# Nanobody mutations against a RelE/ParE family toxin

Target, a type II toxin-antitoxin system RelE/ParE family toxin: MAKITIKPQALSQFDEIVKSVIEFTGFETSGIRLQSDIFDKIEQIAFMPLSGRAREDGTRETFVRRYRIVYDYDRQADEVIILAIIHSSRLYPRL

Starting nanobody: DVQLVESGGGLVQPGGSLRLSCAASESDDEPQISAWYRQGPGEQRELVAVIKNPDFTLYADSVKGRFTISRDNAKNMVYLLMSNLRPEDTAVYYCNRNTGYPWGQGTQVTVSS

This is the structural model for those sequences.
Amino acid sequence: MAKITIKPQALSQFDEIVKSVIEFTGFETSGIRLQSDIFDKIEQIAFMPLSGRAREDGTRETFVRRYRIVYDYDRQADEVIILAIIHSSRLYPRL
Amino acid sequence: DVQLVESGGGLVQPGGSLRLSCAASESDDEPQISAWYRQGPGEQRELVAVIKNPDFTLYADSVKGRFTISRDNAKNMVYLLMSNLRPEDTAVYYCNRNTGYPWGQGTQVTVSS
Repeated sequence: MAKITIKPQALSQFDEIVKSVIEFTGFETSGIRLQSDIFDKIEQIAFMPLSGRAREDGTRETFVRRYRIVYDYDRQADEVIILAIIHSSRLYPRL
Repeated sequence: DVQLVESGGGLVQPGGSLRLSCAASESDDEPQISAWYRQGPGEQRELVAVIKNPDFTLYADSVKGRFTISRDNAKNMVYLLMSNLRPEDTAVYYCNRNTGYPWGQGTQVTVSS
């Protein structure tokens, strides 16, 4: 199982997504359920770091609900670095 | 009605260490996911570390290699071992279980020279 680190941008995006779901639904339990689903997906990435779709820039992506998780895998360190967590319709990376 | 109680904070010099503890006020089922968050002065609360059964851990990049989250299932306790502390780690630290519990009072960590 690879080690997982989350970059500041992805952490900020994750927090905003959870907050937005709570505001939209009116229920904190909706945000908690989303957090759990996202952490479950990240754990799957840790078990199978190469399971995500390879992107042209060398990063990988996978999906949970309507959200895209963009990550990099450092094979020598056996480490997954979470780069972004964004709505699946958004572009990554932004230049 | 379960309340989470954080403890172990304090004032330390840069480079120092602290171990934070998270206890539940009442008996509950062992949580599958536990996390530590922190909130610095004038900042939003941010995730620091996550532990999930059986052995999944996740860390914010800013604390990687310095902080270790762990748990003791027999005592229903979650810990955050903080090493090589920096002034930027100054914050109120909160534990959370992914079960909808309200935030506790937190424990203050202050790192100053």

The site combines a target helix bearing Ile32, Gln35, Ser36, Phe39, Asp40, Ile42 and Glu43 with a strand bearing Ile4 and Ile6. It presents a hydrophobic patch beside two acidic side chains, both met by the nanobody's CDR2 loop.

All structures and effects on binding are computed predictions, not measurements. Numbering is sequential along each chain and follows no antibody scheme. Each round mutates the reference, the best nanobody so far. Mutated residues belong to the binder, and the partners they touch belong to the target.

1. Lys52Arg, Asn98Gly and Gly100Pro alter a lysine salt-bridged to target Asp40 and Glu43 and two CDR3 residues that graze target Ile32. Predicted affinity is far lower. The variant cannot be placed reliably on the target, so no contacts explain the drop.

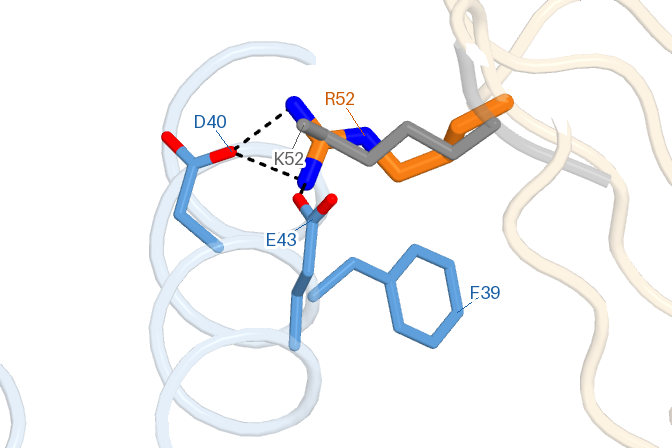
Lys52Arg is shown with target Phe39, Asp40 and Glu43, with the old side chain gray, the new one orange and target residues blue. Here and below, any dashes link polar atoms that lie close in one sampled model; the text goes by what most predictions agree on, which may be fewer bonds.

2. Gln32Lys and Gly100Pro replace a CDR1 glutamine with no stable partner and the glycine at the edge of target Ile32. The variant ranks higher and becomes the reference. Lys32 forms a salt bridge with target Asp40 and Pro100 rests against target Ile32, although binder Tyr37 loses its hydrogen bond to Gln35. The added charge pair, the nonpolar ring or both may be responsible.

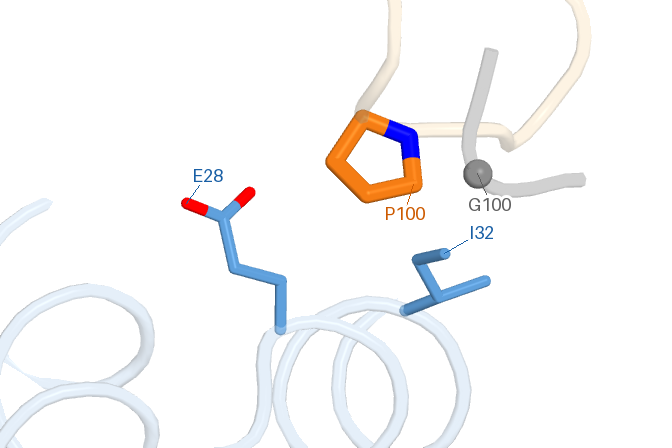
Gly100Pro is shown with target Glu28 and Ile32.

3. Ile33Asp, Lys52Arg and Asn98Gly change the isoleucine lying on target Ser36 and Phe39, the lysine bridging Asp40 and Glu43, and an asparagine skimming the helix. The ranking is essentially unchanged, and the reference stays. Asp33 still touches Phe39, while Arg52 keeps both salt bridges and adds hydrogen bonds to the target backbone at Ser36 and Phe39. These gains may be offset by placing an aspartate near an acidic surface.

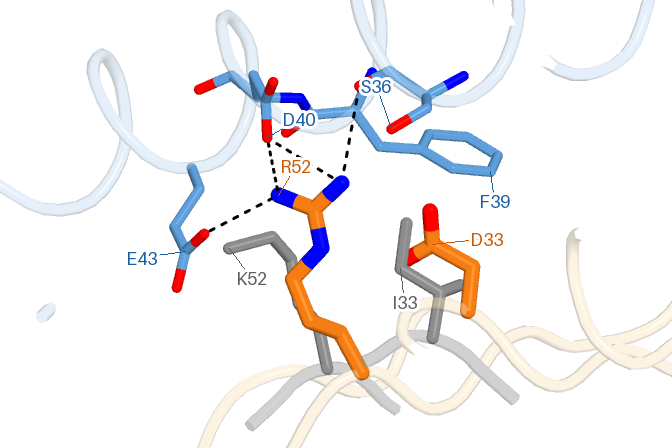
Lys52Arg and Ile33Asp are shown with target Ser36, Phe39, Asp40 and Glu43.

4. Lys32Asn, Ile33Gln and Val50Met replace a lysine paired with target Asp40 and two aliphatic residues against Phe39. The predicted effect is negative. Gln33 hydrogen-bonds to Ser36 and Asp40, and Met50 extends to target Phe14 and Gln35. However, Asn32 has no lasting contact and binder Tyr59 loses its backbone bond to Ile4, losses that may outweigh the additions.

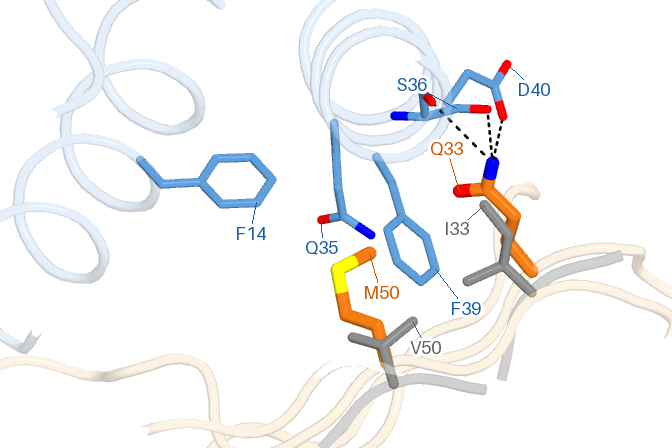
Ile33Gln and Val50Met are shown with target Phe14, Gln35, Ser36, Phe39 and Asp40.

5. Phe56Leu and Asn98Asp change a CDR2 ring that covers target Met1, Ile4, Ile42, Glu43 and Ala46, and the asparagine skimming the helix. The variant is far inferior by the score and has no dependable pose. Leucine may be too small for the ring's place, though the added negative charge could also contribute.

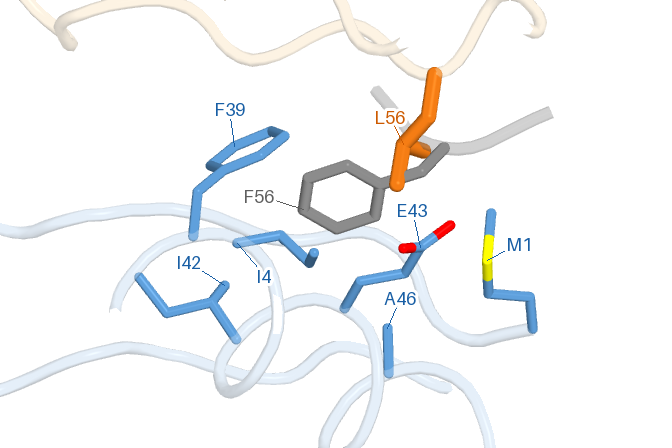
Phe56Leu is shown with target Met1, Ile4, Phe39, Ile42, Glu43 and Ala46.

6. Ile33Tyr, Phe56Leu and Asn98Ala alter the same ring and asparagine, along with the isoleucine on target Ser36 and Phe39. This combination ranks lower. Tyr33 hydrogen-bonds to Asp40 and Ala98 meets Phe39, but Leu56 touches only Glu43. The new contacts apparently do not replace the ring's hydrophobic coverage.

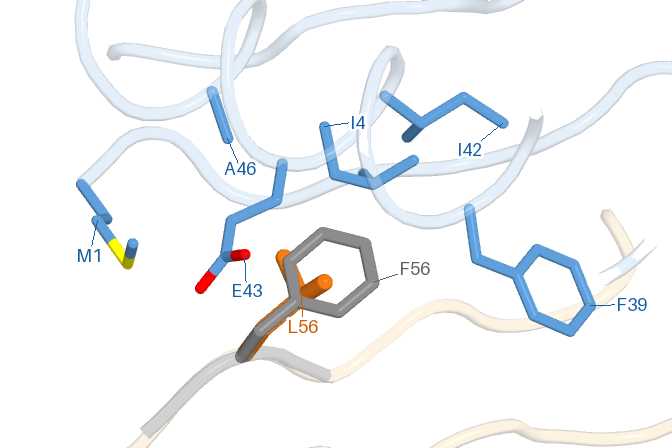
Phe56Leu appears beside target Met1, Ile4, Phe39, Ile42, Glu43 and Ala46.

7. Phe56Leu and Tyr59Phe change that broadly contacting ring and a tyrosine whose backbone hydrogen-bonds to target Ile4 and Ile6. Predicted affinity is much lower, and no reliable pose emerges. Since phenylalanine can make the same backbone bonds as tyrosine, Phe56Leu is the likelier cause, though it is not tested alone.

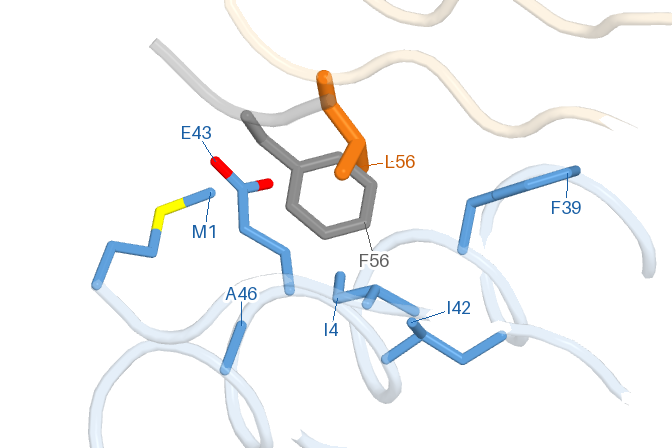
Target Met1, Ile4, Phe39, Ile42, Glu43 and Ala46 are drawn with Phe56Leu.

8. Ile33Asn, Leu58Ile and Tyr101Lys replace the isoleucine on target Ser36 and Phe39, a leucine on Ile4, Ile6 and Ile42, and a tyrosine without a regular partner. The predicted effect is neutral, so none is kept. Asn33 retains only Phe39, Ile58 adds Phe39 to the leucine's contacts, and Lys101 reaches target Glu28. Small gains and losses may cancel.

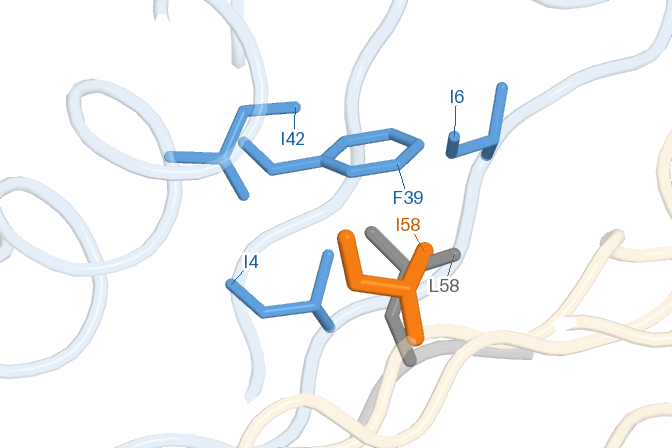
Leu58Ile is shown with target Ile4, Ile6, Phe39 and Ile42.

9. Lys32Tyr and Tyr59Met change the lysine paired with target Asp40 and the tyrosine bonded to the target strand. The variant ranks about level with the reference, which stays. Met59 keeps both backbone bonds, which need no particular side chain. Tyr32 finds no steady partner, suggesting that the Lys32 salt bridge is dispensable and does not alone explain round 4.

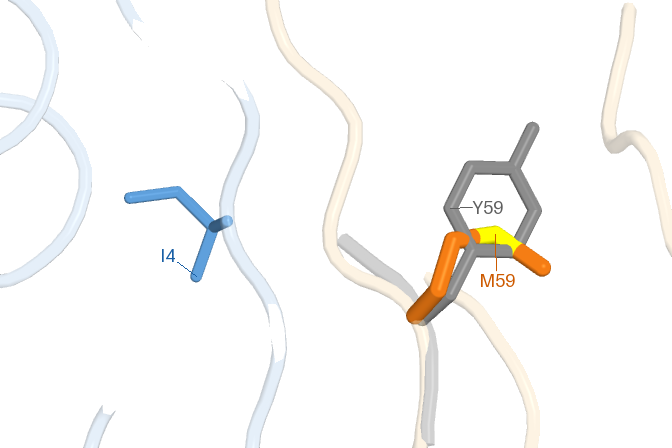
Tyr59Met is shown with target Ile4.

10. Leu58Ile, Asn98Gly and Thr99Gly alter the leucine on target Ile4, Ile6 and Ile42 and two CDR3 residues that brush target Ile32. Predicted affinity is far higher, and this becomes the reference. The pose shifts, with Ile58 lying on Ile4, Ile6 and Phe39. Binder Tyr37 regains its hydrogen bond to Gln35 and binder Gln44 meets Lys19, while binder Tyr59 and Asp61 lose their backbone bonds to the strand. Leu58Ile and Asn98Gly each appear earlier without a gain, so Thr99Gly or the combination may let the nanobody settle differently.

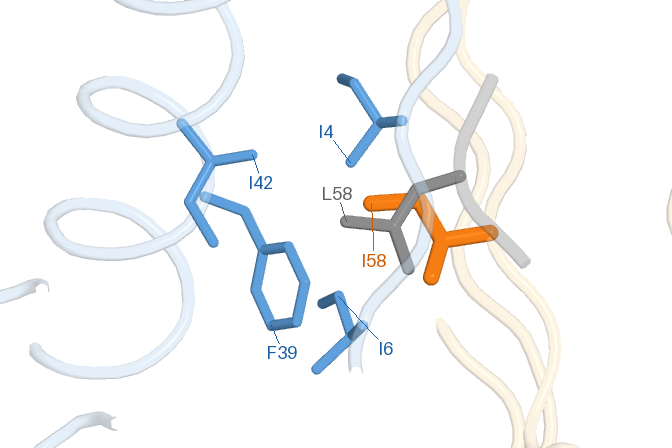
Leu58Ile appears beside target Ile4, Ile6, Phe39 and Ile42.

11. Ile33Val, Phe56Arg and Gly98Trp change the isoleucine on target Phe39, the ring now covering Met1, Ile4, Phe39 and Glu43, and a glycine grazing the helix. The predicted effect is strongly negative. In a different pose, Arg56 pairs with Glu43 but leaves Met1 and Ile4, Val33 makes only faint contact, and Trp98 lies against Ile6, Phe14 and Phe39. Removing one aromatic group and adding another may disrupt the earlier fit.

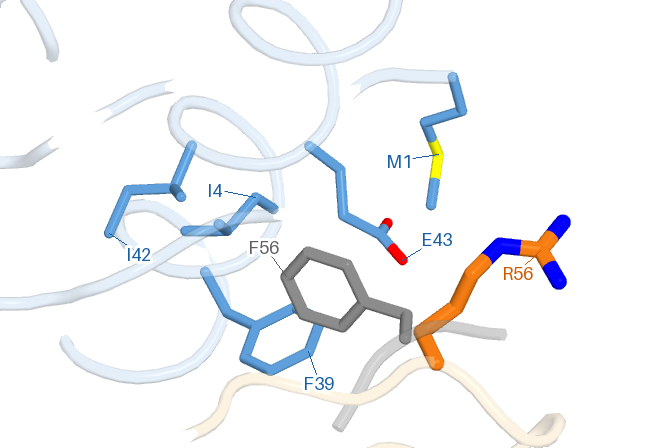
Phe56Arg is shown with target Met1, Ile4, Phe39, Ile42 and Glu43.

12. Lys52Arg and Tyr101Lys replace the lysine bridging target Asp40 and Glu43 and a tyrosine lightly touching Thr29 and Ile32. The variant ranks far lower, with no trustworthy pose to explain why. Both mutations occur in earlier neutral rounds, so their effects seem to depend on the surrounding sequence.

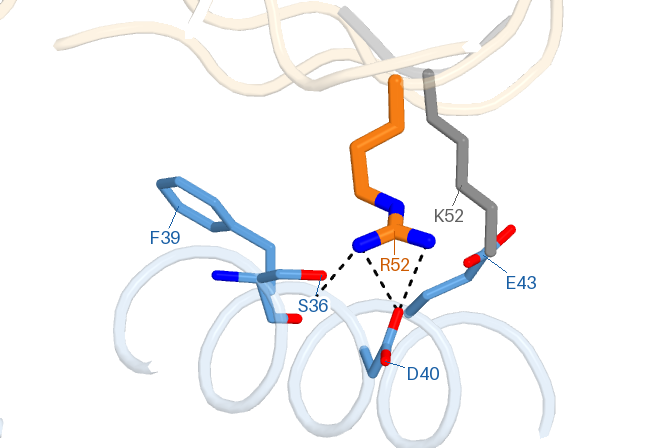
Lys52Arg is shown with target Ser36, Phe39, Asp40 and Glu43.

13. Ile33Phe, Lys52Arg and Asp55Gly alter the isoleucine on target Phe39, the same bridging lysine, and an aspartate at the fringe of Met1. By the score, the result is greatly inferior. Phe33 touches Gln35 and Phe39, and Arg52 keeps both bridges, but binder Gln44 loses Lys19 and binder Arg45 loses its salt bridge to Glu28. The larger side chains may ease the framework away from the target.

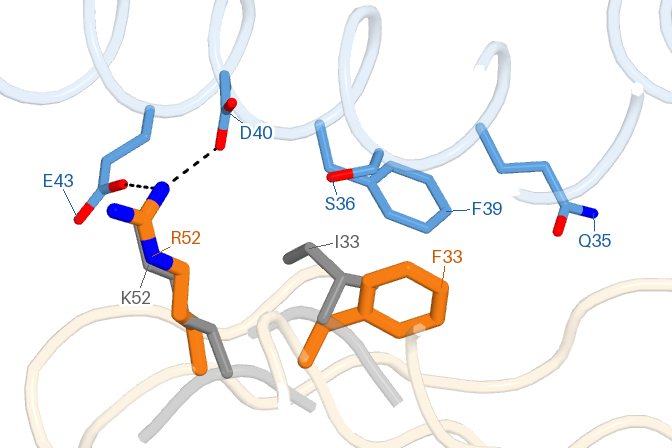
Ile33Phe and Lys52Arg are shown with target Gln35, Ser36, Phe39, Asp40 and Glu43.

14. Lys52Asn, Phe56Lys and Gly99Phe change the partner of target Asp40 and Glu43, the ring on the hydrophobic patch, and a glycine grazing Ile32. Predicted affinity is sharply lower, and the pose is uncertain. Asparagine cannot form salt bridges and lysine is a poor substitute for an aromatic surface, so both losses plausibly matter.

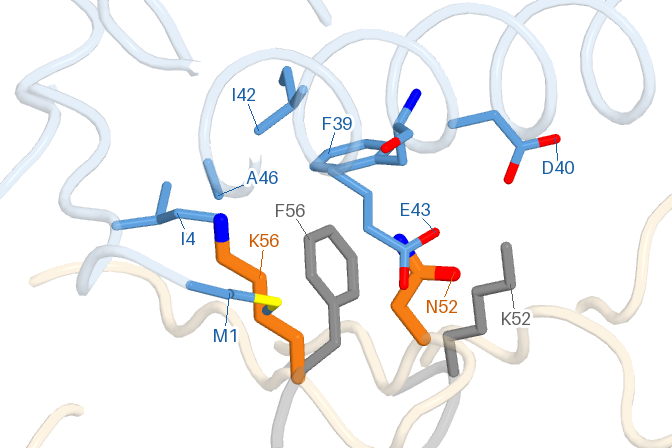
Phe56Lys and Lys52Asn are overlaid on the reference pose with target Met1, Ile4, Phe39, Asp40, Ile42, Glu43 and Ala46.

15. Val50Ile, Ile58Asn and Tyr101Arg replace the valine on target Phe39, the isoleucine on Ile4, Ile6 and Phe39, and the tyrosine near Thr29 and Ile32. The design ranks much lower and cannot be positioned with confidence. A polar amide at position 58, facing hydrophobic residues, is one possible cause.

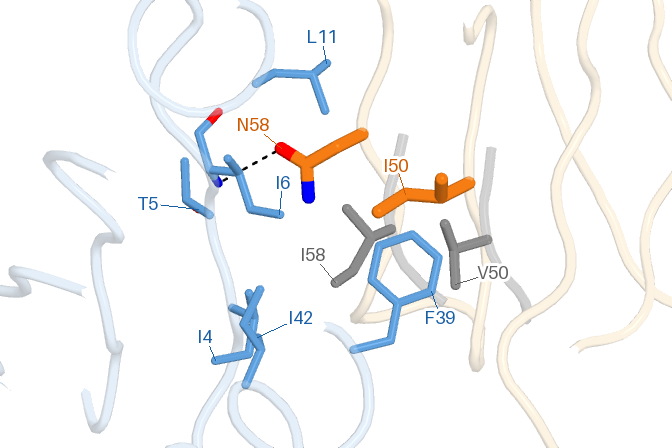
Ile58Asn and Val50Ile are shown with target Ile4, Thr5, Ile6, Leu11, Phe39 and Ile42.

16. Ile58Phe, Gly99Asp and Pro102Asp change the isoleucine on target Ile4, Ile6 and Phe39 and two CDR3 residues that brush Ile32. The predicted effect is large and negative, with no reliable pose. The ring may crowd the patch, or the aspartates may be repelled by target Glu28.

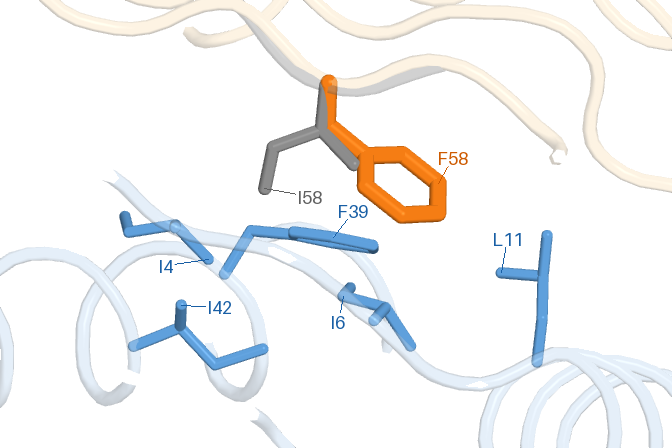
Ile58Phe is overlaid on the reference pose with target Ile4, Ile6, Leu11, Phe39 and Ile42.

The best design comes from round 10 and carries Gln32Lys, Leu58Ile, Asn98Gly, Thr99Gly and Gly100Pro. It ranks far above the start, and its interface is predicted with moderate confidence.

Final nanobody: DVQLVESGGGLVQPGGSLRLSCAASESDDEPKISAWYRQGPGEQRELVAVIKNPDFTIYADSVKGRFTISRDNAKNMVYLLMSNLRPEDTAVYYCNRGGPYPWGQGTQVTVSS

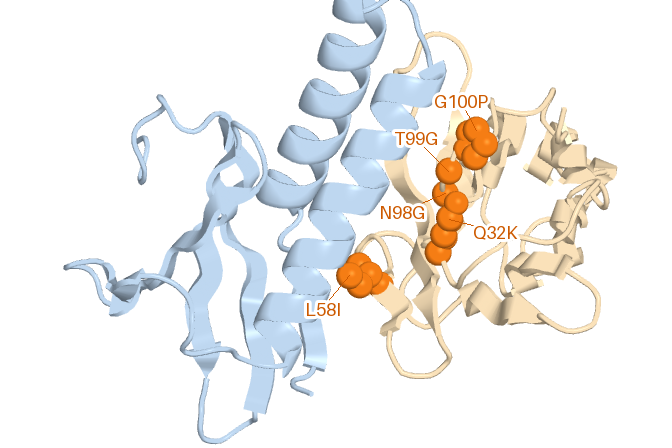
The final complex shows the target in pale blue and the binder in pale orange, with side chains that differ from the start as orange spheres.

The predictions favor a binder that surrounds target Phe39 with hydrophobic side chains: aromatic Phe56 and aliphatic Ile33, Leu47, Val50 and Ile58. Beside them, binder Lys52 pairs with target Asp40 and Glu43. The framework also takes part, with binder Tyr37 bonding to Gln35, Arg45 pairing with Glu28, and Trp103 lying on Glu28 and Ile32. In CDR3, the favored combination is glycine at 98 and 99 followed by proline, even though that design gives up backbone pairing with the target strand.

Because the mutations come in groups, what to avoid is an inference. Every variant lacking Phe56 ranks lower, and none that replaces Lys52 ranks higher, even with arginine. The predictions also disfavor combinations with a polar or aromatic residue at binder position 58, an aromatic residue at 33, or bulky or acidic residues at 98 and 99.